# Minibinder designs against an archaeal RelE/StbE toxin

The target was an archaeal type II toxin-antitoxin system mRNA interferase toxin of the RelE/StbE family.

Target sequence: MKQNKPPLEPYFFEIKSDLEKKLIKLKKRDPLLFTRVKKKISEIIVNPTHYKPLKHGLKSIRRVHLDPYVLTFILHEDEQLVEFLDFDHHDKIYL

Starting binder sequence: MLSEEEIVERLIAAIERAQREGDDETRAAAERLFREVAEEMRDASSRNGRKIYSLAEFGVRILKVLGGDLDLPRLRARVVLAQIRR

Computed backbone of the complex, before any changes:
Amino acid sequence: MKQNKPPLEPYFFEIKSDLEKKLIKLKKRDPLLFTRVKKKISEIIVNPTHYKPLKHGLKSIRRVHLDPYVLTFILHEDEQLVEFLDFDHHDKIYL
Amino acid sequence: MLSEEEIVERLIAAIERAQREGDDETRAAAERLFREVAEEMRDASSRNGRKIYSLAEFGVRILKVLGGDLDLPRLRARVVLAQIRR
Repeated sequence: MKQNKPPLEPYFFEIKSDLEKKLIKLKKRDPLLFTRVKKKISEIIVNPTHYKPLKHGLKSIRRVHLDPYVLTFILHEDEQLVEFLDFDHHDKIYL
Repeated sequence: MLSEEEIVERLIAAIERAQREGDDETRAAAERLFREVAEEMRDASSRNGRKIYSLAEFGVRILKVLGGDLDLPRLRARVVLAQIRR
């Protein structure tokens, strides 16, 4: 049974400059994966609290898989803002 | 004297027209409008004004840099509009 709650209002979002640069390259190199990233961004901003942070406290980073890649963001609840940080292979995000 | 809501509605309309018509003129018009809004809202201090500025700057970058991607600016504009209408 799907939840029958009122529609969630999407959060505002920002894309950090480092991620923006990666998305520029991704669109040229792999436009289908770029489309998947755009879709995932749309999903995340509707319900970002669904994705639990790795660490509580200051700047808790949340991760979403697009195997073998991971998209990371920080949720600023007080501003209703999702700040997308990085998208890369899961081996590189753990550095 | 456009309200914050009307400004964002114009940005969305410009993007959607560019998506429908798919020509260089409507894309350039959308980019020009985003640039004008960014200039107008540069010093905005209100919460909604800052969001509109951020949206406009993002749109200028994406329209120029990501090969004219229209989906991300449209998504961001629709979110800002929804938040203003609260």

Every structure and binding outcome described here was predicted by computation, and none was measured.

Design 1. The change D71A removed an aspartate in binder helix 4 that formed a salt bridge with target K38. The design was predicted to bind worse than the starting binder, which remained the template. It could not be placed on the target with confidence. Alanine cannot pair with lysine, so the lost charge pair was a likely cause.

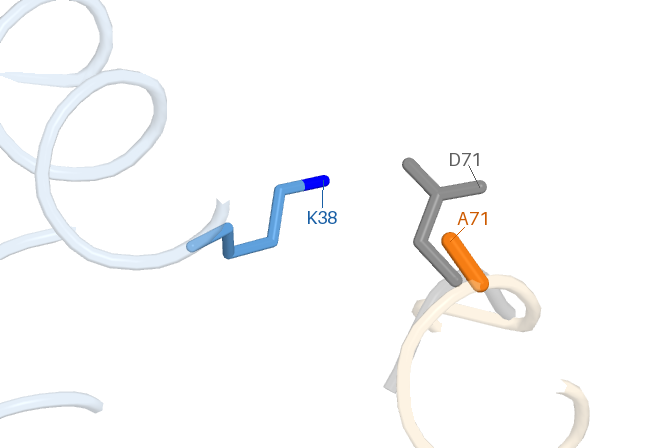
Binder change D71A beside target K38, with the old side chain gray, the new one orange and target residues blue. These views use one predicted model apiece and draw its polar contacts as dashes; only those that persist from model to model count as bonds in the text.

Design 2. L72Q put a polar amide in place of a helix 4 leucine that rested against target K38. This change was predicted to be harmful. No reliable binding arrangement emerged, perhaps because glutamine was a poorer partner for the hydrocarbon stem of the lysine and the nonpolar target residues around it.

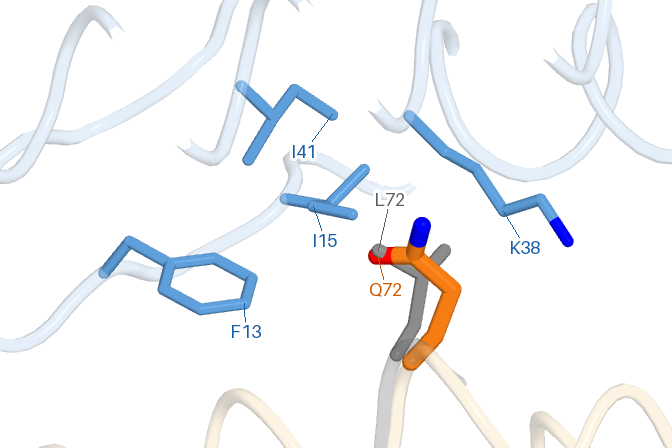
L72Q overlaid on the template's pose, with target F13, I15, K38 and I41.

Design 3. In binder helix 3, R61 lay against target E20 and formed a salt bridge with it. The R61M design was expected to be a weaker binder. Its position on the target was uncertain. Methionine is long and flexible but neutral, which suggested that the positive charge mattered here.

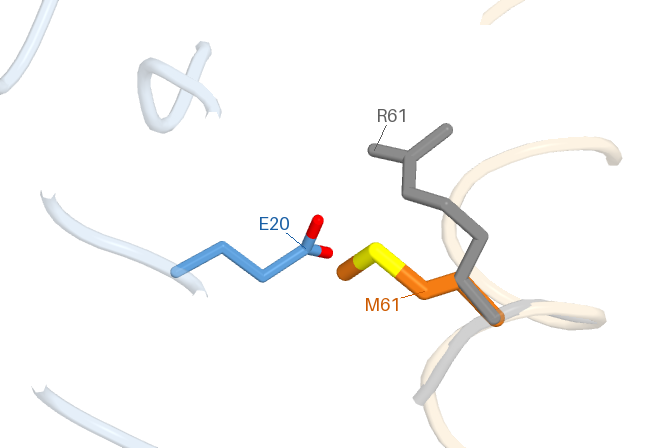
R61M overlaid on the template's pose, with target E20.

Design 4. Q83F replaced a helix 4 glutamine that only grazed target P10, Y11, F12 and Q80. The prediction was for worse binding, and the change was dropped. There was no dependable model of the complex, and the faint original contacts did not explain the loss.

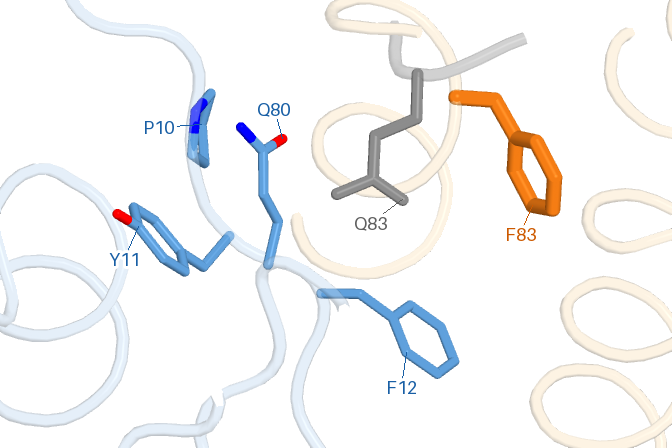
Q83F overlaid on the template's pose, with target P10, Y11, F12 and Q80.

Design 5. I62L moved the side-chain branch of a helix 3 residue that made only glancing contact with target E20. The design was predicted to bind far better and became the template. L62 now rested against E20. Elsewhere, binder D69 gained contact with target K27 and binder Q83 hydrogen-bonded to the backbone of target P10, while binder R86 lost its hydrogen bond to target Q80. Leucine suits helices better than isoleucine does, and its shape may have let the binder settle more closely.

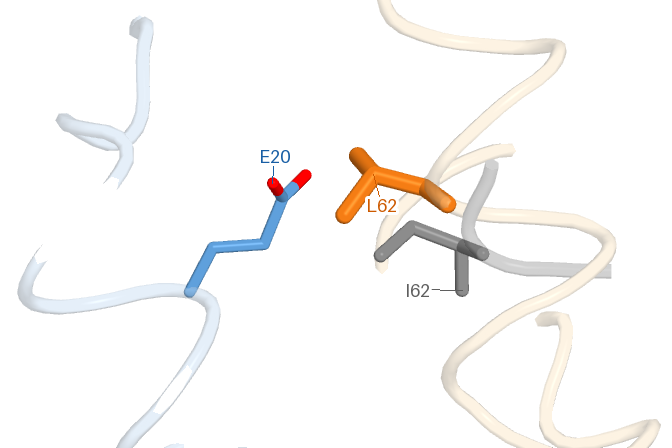
I62L beside target E20.

Design 6. S54Y and D69V were made together. S54, in helix 3, touched target F12 and hydrogen-bonded to E14, while the binder's loop residue D69 touched target K27 and formed a salt bridge with K38. The pair was predicted to be very harmful. The binder had no clear placement. Crowding by tyrosine or the loss of either polar contact could have been responsible.

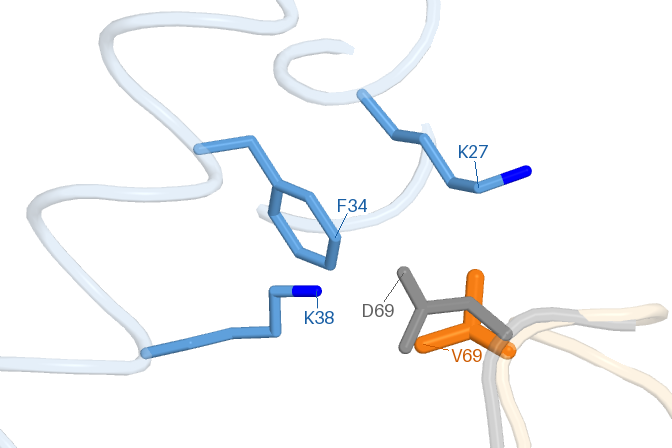
D69V overlaid on the template's pose, with target K27, F34 and K38.

Design 7. L72Y introduced an aromatic ring where the helix 4 leucine sat among target F13, K38 and I41. A much weaker binder was expected. The new contacts could not be established, but tyrosine was probably too bulky or too polar for this recess. Together with L72Q, the result pointed to a need for a nonpolar side chain of moderate size.

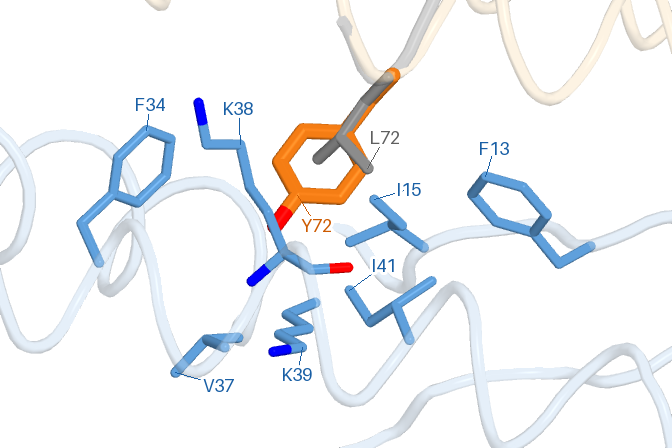
L72Y overlaid on the template's pose, with target F13, I15, F34, V37, K38, K39 and I41.

Design 8. V79, in binder helix 4, lay against target P10 and F12. With V79W, the design was predicted to bind far worse. Modelling gave no trustworthy complex. A tryptophan in space suited to valine may have held the helix away from the target.

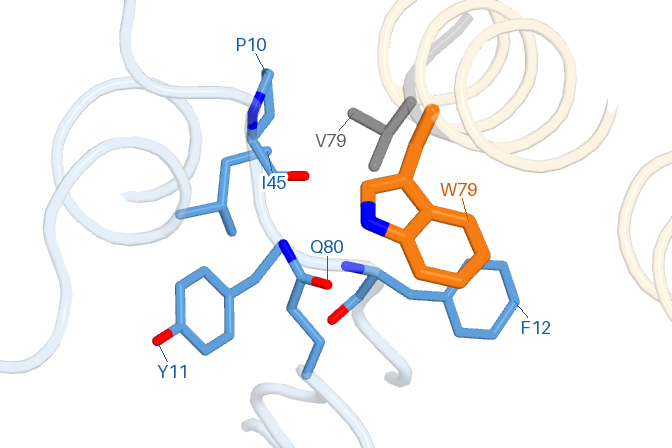
V79W with target P10, Y11, F12, I45 and Q80.

Design 9. R76Q shortened and neutralized a helix 4 residue that lay along target strand residues F12 and F13 and hydrogen-bonded to the F13 backbone. The change was predicted to be helpful and joined I62L in the template. Glutamine kept all of these interactions, so the contacts alone did not explain the gain. Possibly the shorter side chain made the same bond while giving up less freedom of movement.

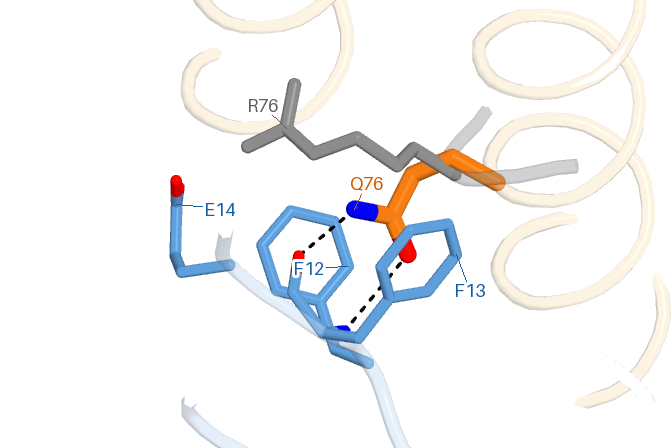
R76Q with target F12, F13 and E14.

Design 10. F58R exchanged a helix 3 phenylalanine, which covered target F13 and I15, for a charged residue. The design was expected to be a weaker binder than the template. Arginine merely brushed target E14, so the change appeared to give up hydrophobic contact without earning a salt bridge in return.

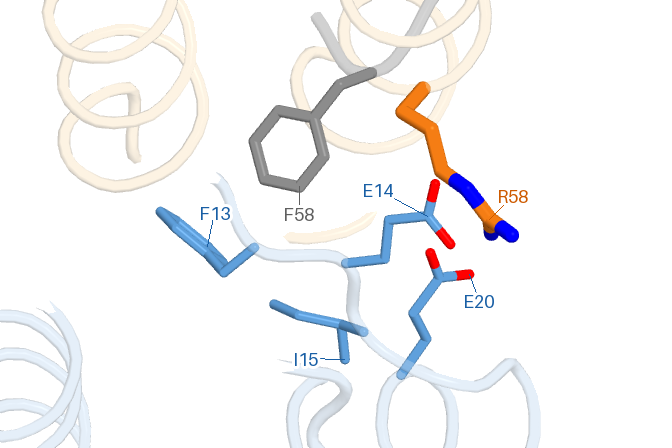
F58R with target F13, E14, I15 and E20.

Design 11. D71E and Q76I both altered helix 4. D71 had leaned on target K38 and paired with its charge, and binder Q76 had touched target F12 and F13, hydrogen-bonding to the F13 backbone. Binding was predicted to be far worse. The arrangement of the complex was left in doubt. Isoleucine cannot make that hydrogen bond, and the longer glutamate may have misplaced its charge, but the effects could not be separated.

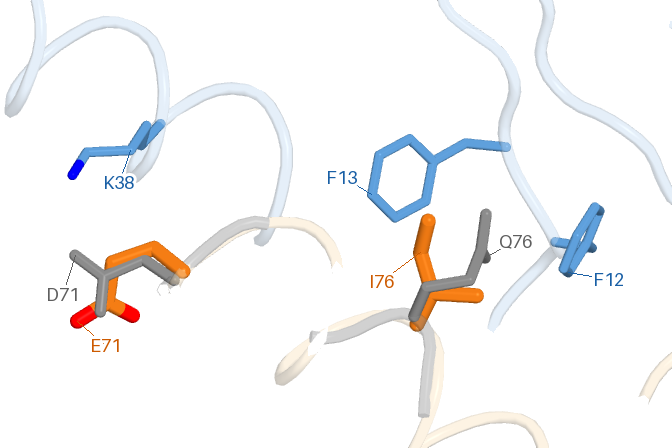
Q76I and D71E overlaid on the template's pose, with target F12, F13 and K38.

Design 12. V79F enlarged the helix 4 valine, which touched target P10 in this template. The change was predicted to be strongly harmful. As with tryptophan, no convincing fit was found, supporting the idea that this position had little room for a ring.

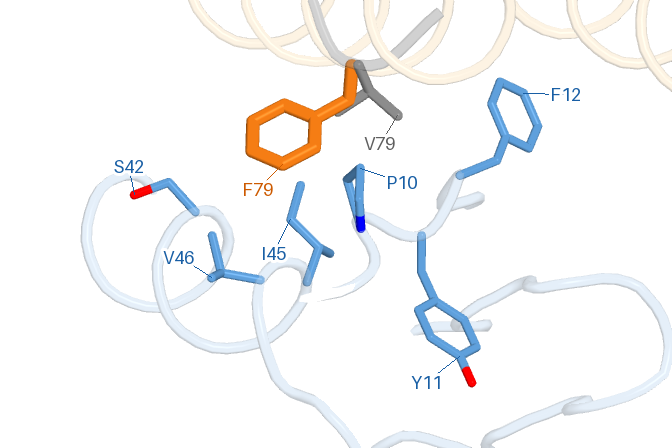
V79F with target P10, Y11, F12, S42, I45 and V46.

Design 13. Q76F replaced the helix 4 glutamine that contacted target F12 and F13 and hydrogen-bonded to the latter's backbone. The result was expected to be a much weaker binder. Phenylalanine still touched both residues, but the hydrogen bond was gone, and binder S54 lost contact with target F12. The bond, which arginine and glutamine both supplied, seemed to be worth more than an added aromatic ring.

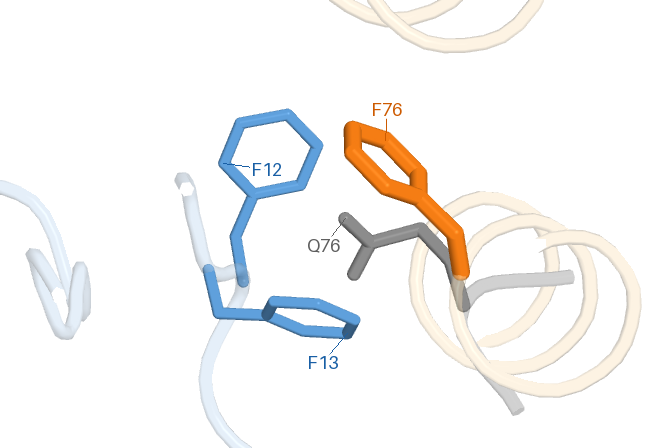
Q76F with target F12 and F13.

Design 14. Q19E changed a helix 1 residue with no consistent target contact, and V79K changed the helix 4 valine next to target P10. Together they were predicted to be very harmful. The binder could not be positioned reliably. A long, charged lysine at a nonpolar contact was the likelier cause, given the other changes at position 79, although an effect of Q19E could not be excluded.

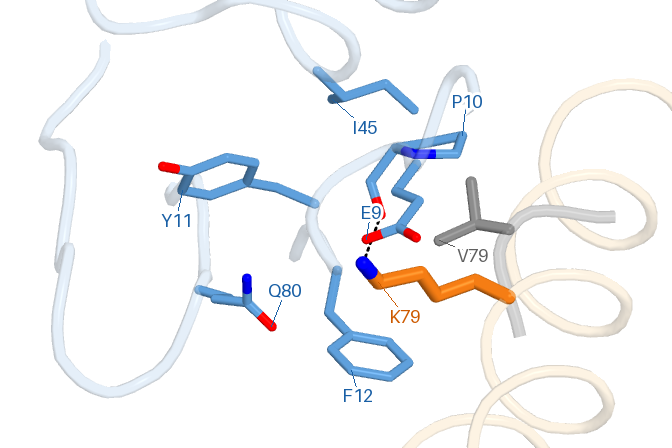
V79K with target E9, P10, Y11, F12, I45 and Q80.

Design 15. L75I reshaped a helix 4 leucine that reached target F13 on the strand and S42 and I45 on a target helix. The change was predicted to be harmless but brought no clear gain, so the template kept leucine. Isoleucine retained only the F13 contact, suggesting that a similar nonpolar side chain against that ring was sufficient.

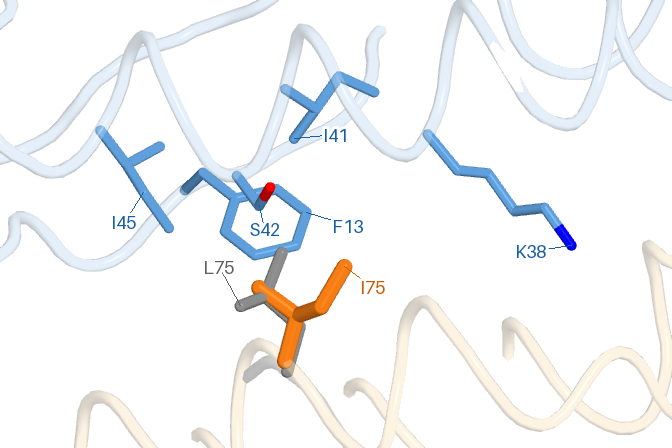
L75I with target F13, K38, I41, S42 and I45.

Design 16. K51R and V65I were combined in helix 3, where K51 had scarcely reached target F12 and binder V65 had rested on target I24. The design was predicted to bind better, and both changes entered the template. R51 lay against F12 and hydrogen-bonded to the backbone of target E79, while I65 stayed on I24. Target K27 gained a contact with binder L66 and a salt bridge with binder D69. Binder S54 lost its F12 contact, and binder Q83 its bond to the target P10 backbone. Arginine's reach, isoleucine's extra bulk or both may have helped.

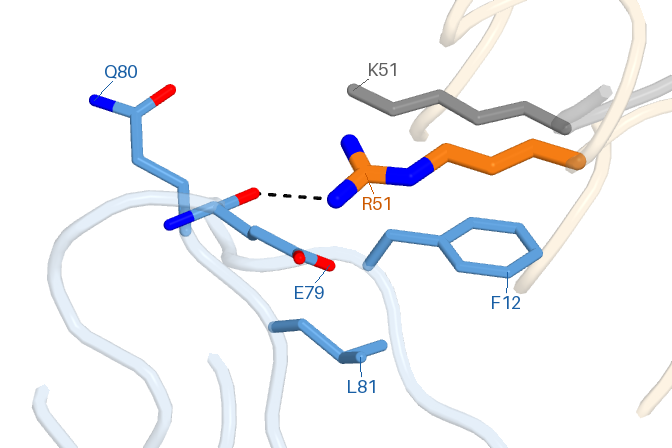
K51R with target F12, E79, Q80 and L81, the old binder overlaid on the new pose.

Design 17. R51K restored lysine where arginine had touched target F12 and bonded to the E79 backbone. Alongside it, D69P replaced the loop aspartate that touched target F34 and formed salt bridges with K27 and K38. Predicted binding was about the same, and the template was kept. K51 still touched F12, and P69 lay against target I24, K27 and F34. Binder S54, L62 and L72 gained contacts, while R61 and L66 lost some. New nonpolar contacts may have offset the lost polar ones.

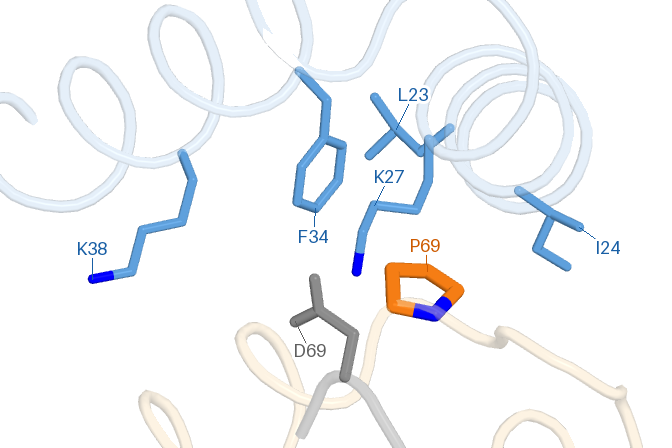
D69P with target L23, I24, K27, F34 and K38.

Design 18. F58Y added a hydroxyl to the helix 3 ring that rested on target I15 and E20. This was predicted to be harmful. Tyrosine touched target E14 and hydrogen-bonded to E20 and the I15 backbone. Among other shifts, binder R51 traded its contact with target F12 for a salt bridge with E9, and binder R47 lost its hold on target D78 and E79. The new bonds apparently did not repay the lost contacts and the cost of stripping water from a hydroxyl.

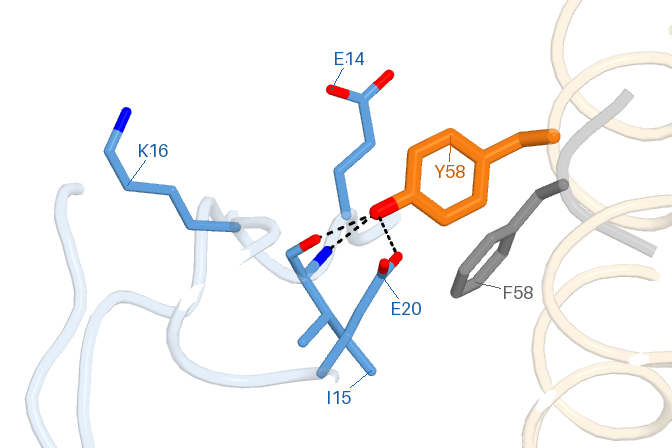
F58Y with target E14, I15, K16 and E20, the old binder overlaid on the new pose.

The best overall was design 16, which carried K51R, I62L, V65I and R76Q. It was predicted to bind far better than the starting binder, and its interface was modelled with confidence.

Final binder sequence: MLSEEEIVERLIAAIERAQREGDDETRAAAERLFREVAEEMRDASSRNGRRIYSLAEFGVRLLKILGGDLDLPRLQARVVLAQIRR

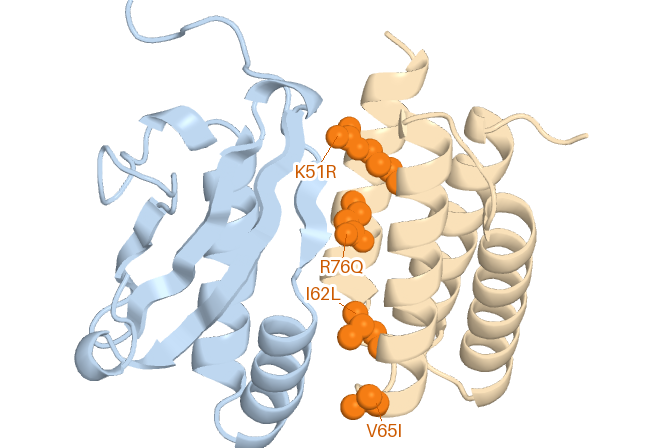
The final complex, with the target pale blue, the binder pale orange and side chains that differ from the start as orange spheres.

The predictions favored an interface carried by binder helices 3 and 4 and the loop between them. Its nonpolar core preferred phenylalanine at 58 against target I15, leucine at 72 among target F13, K38 and I41, leucine or isoleucine at 75, and a small valine at 79 beside target P10. Binder L62, I65 and L66 covered target I24, and leucine at 62 gave the largest predicted gain.

Around that core, the predictions favored glutamine at 76 bonding to the target F13 backbone, arginine at 61 opposite target E20, and aspartate at 71 opposite target K38. Arginine at 51 and isoleucine at 65 were supported only as a pair. The predictions argued against aromatic rings at binder positions 72, 76, 79 and 83, polar groups at 58 and 72, and removing the charge at 61 or 71.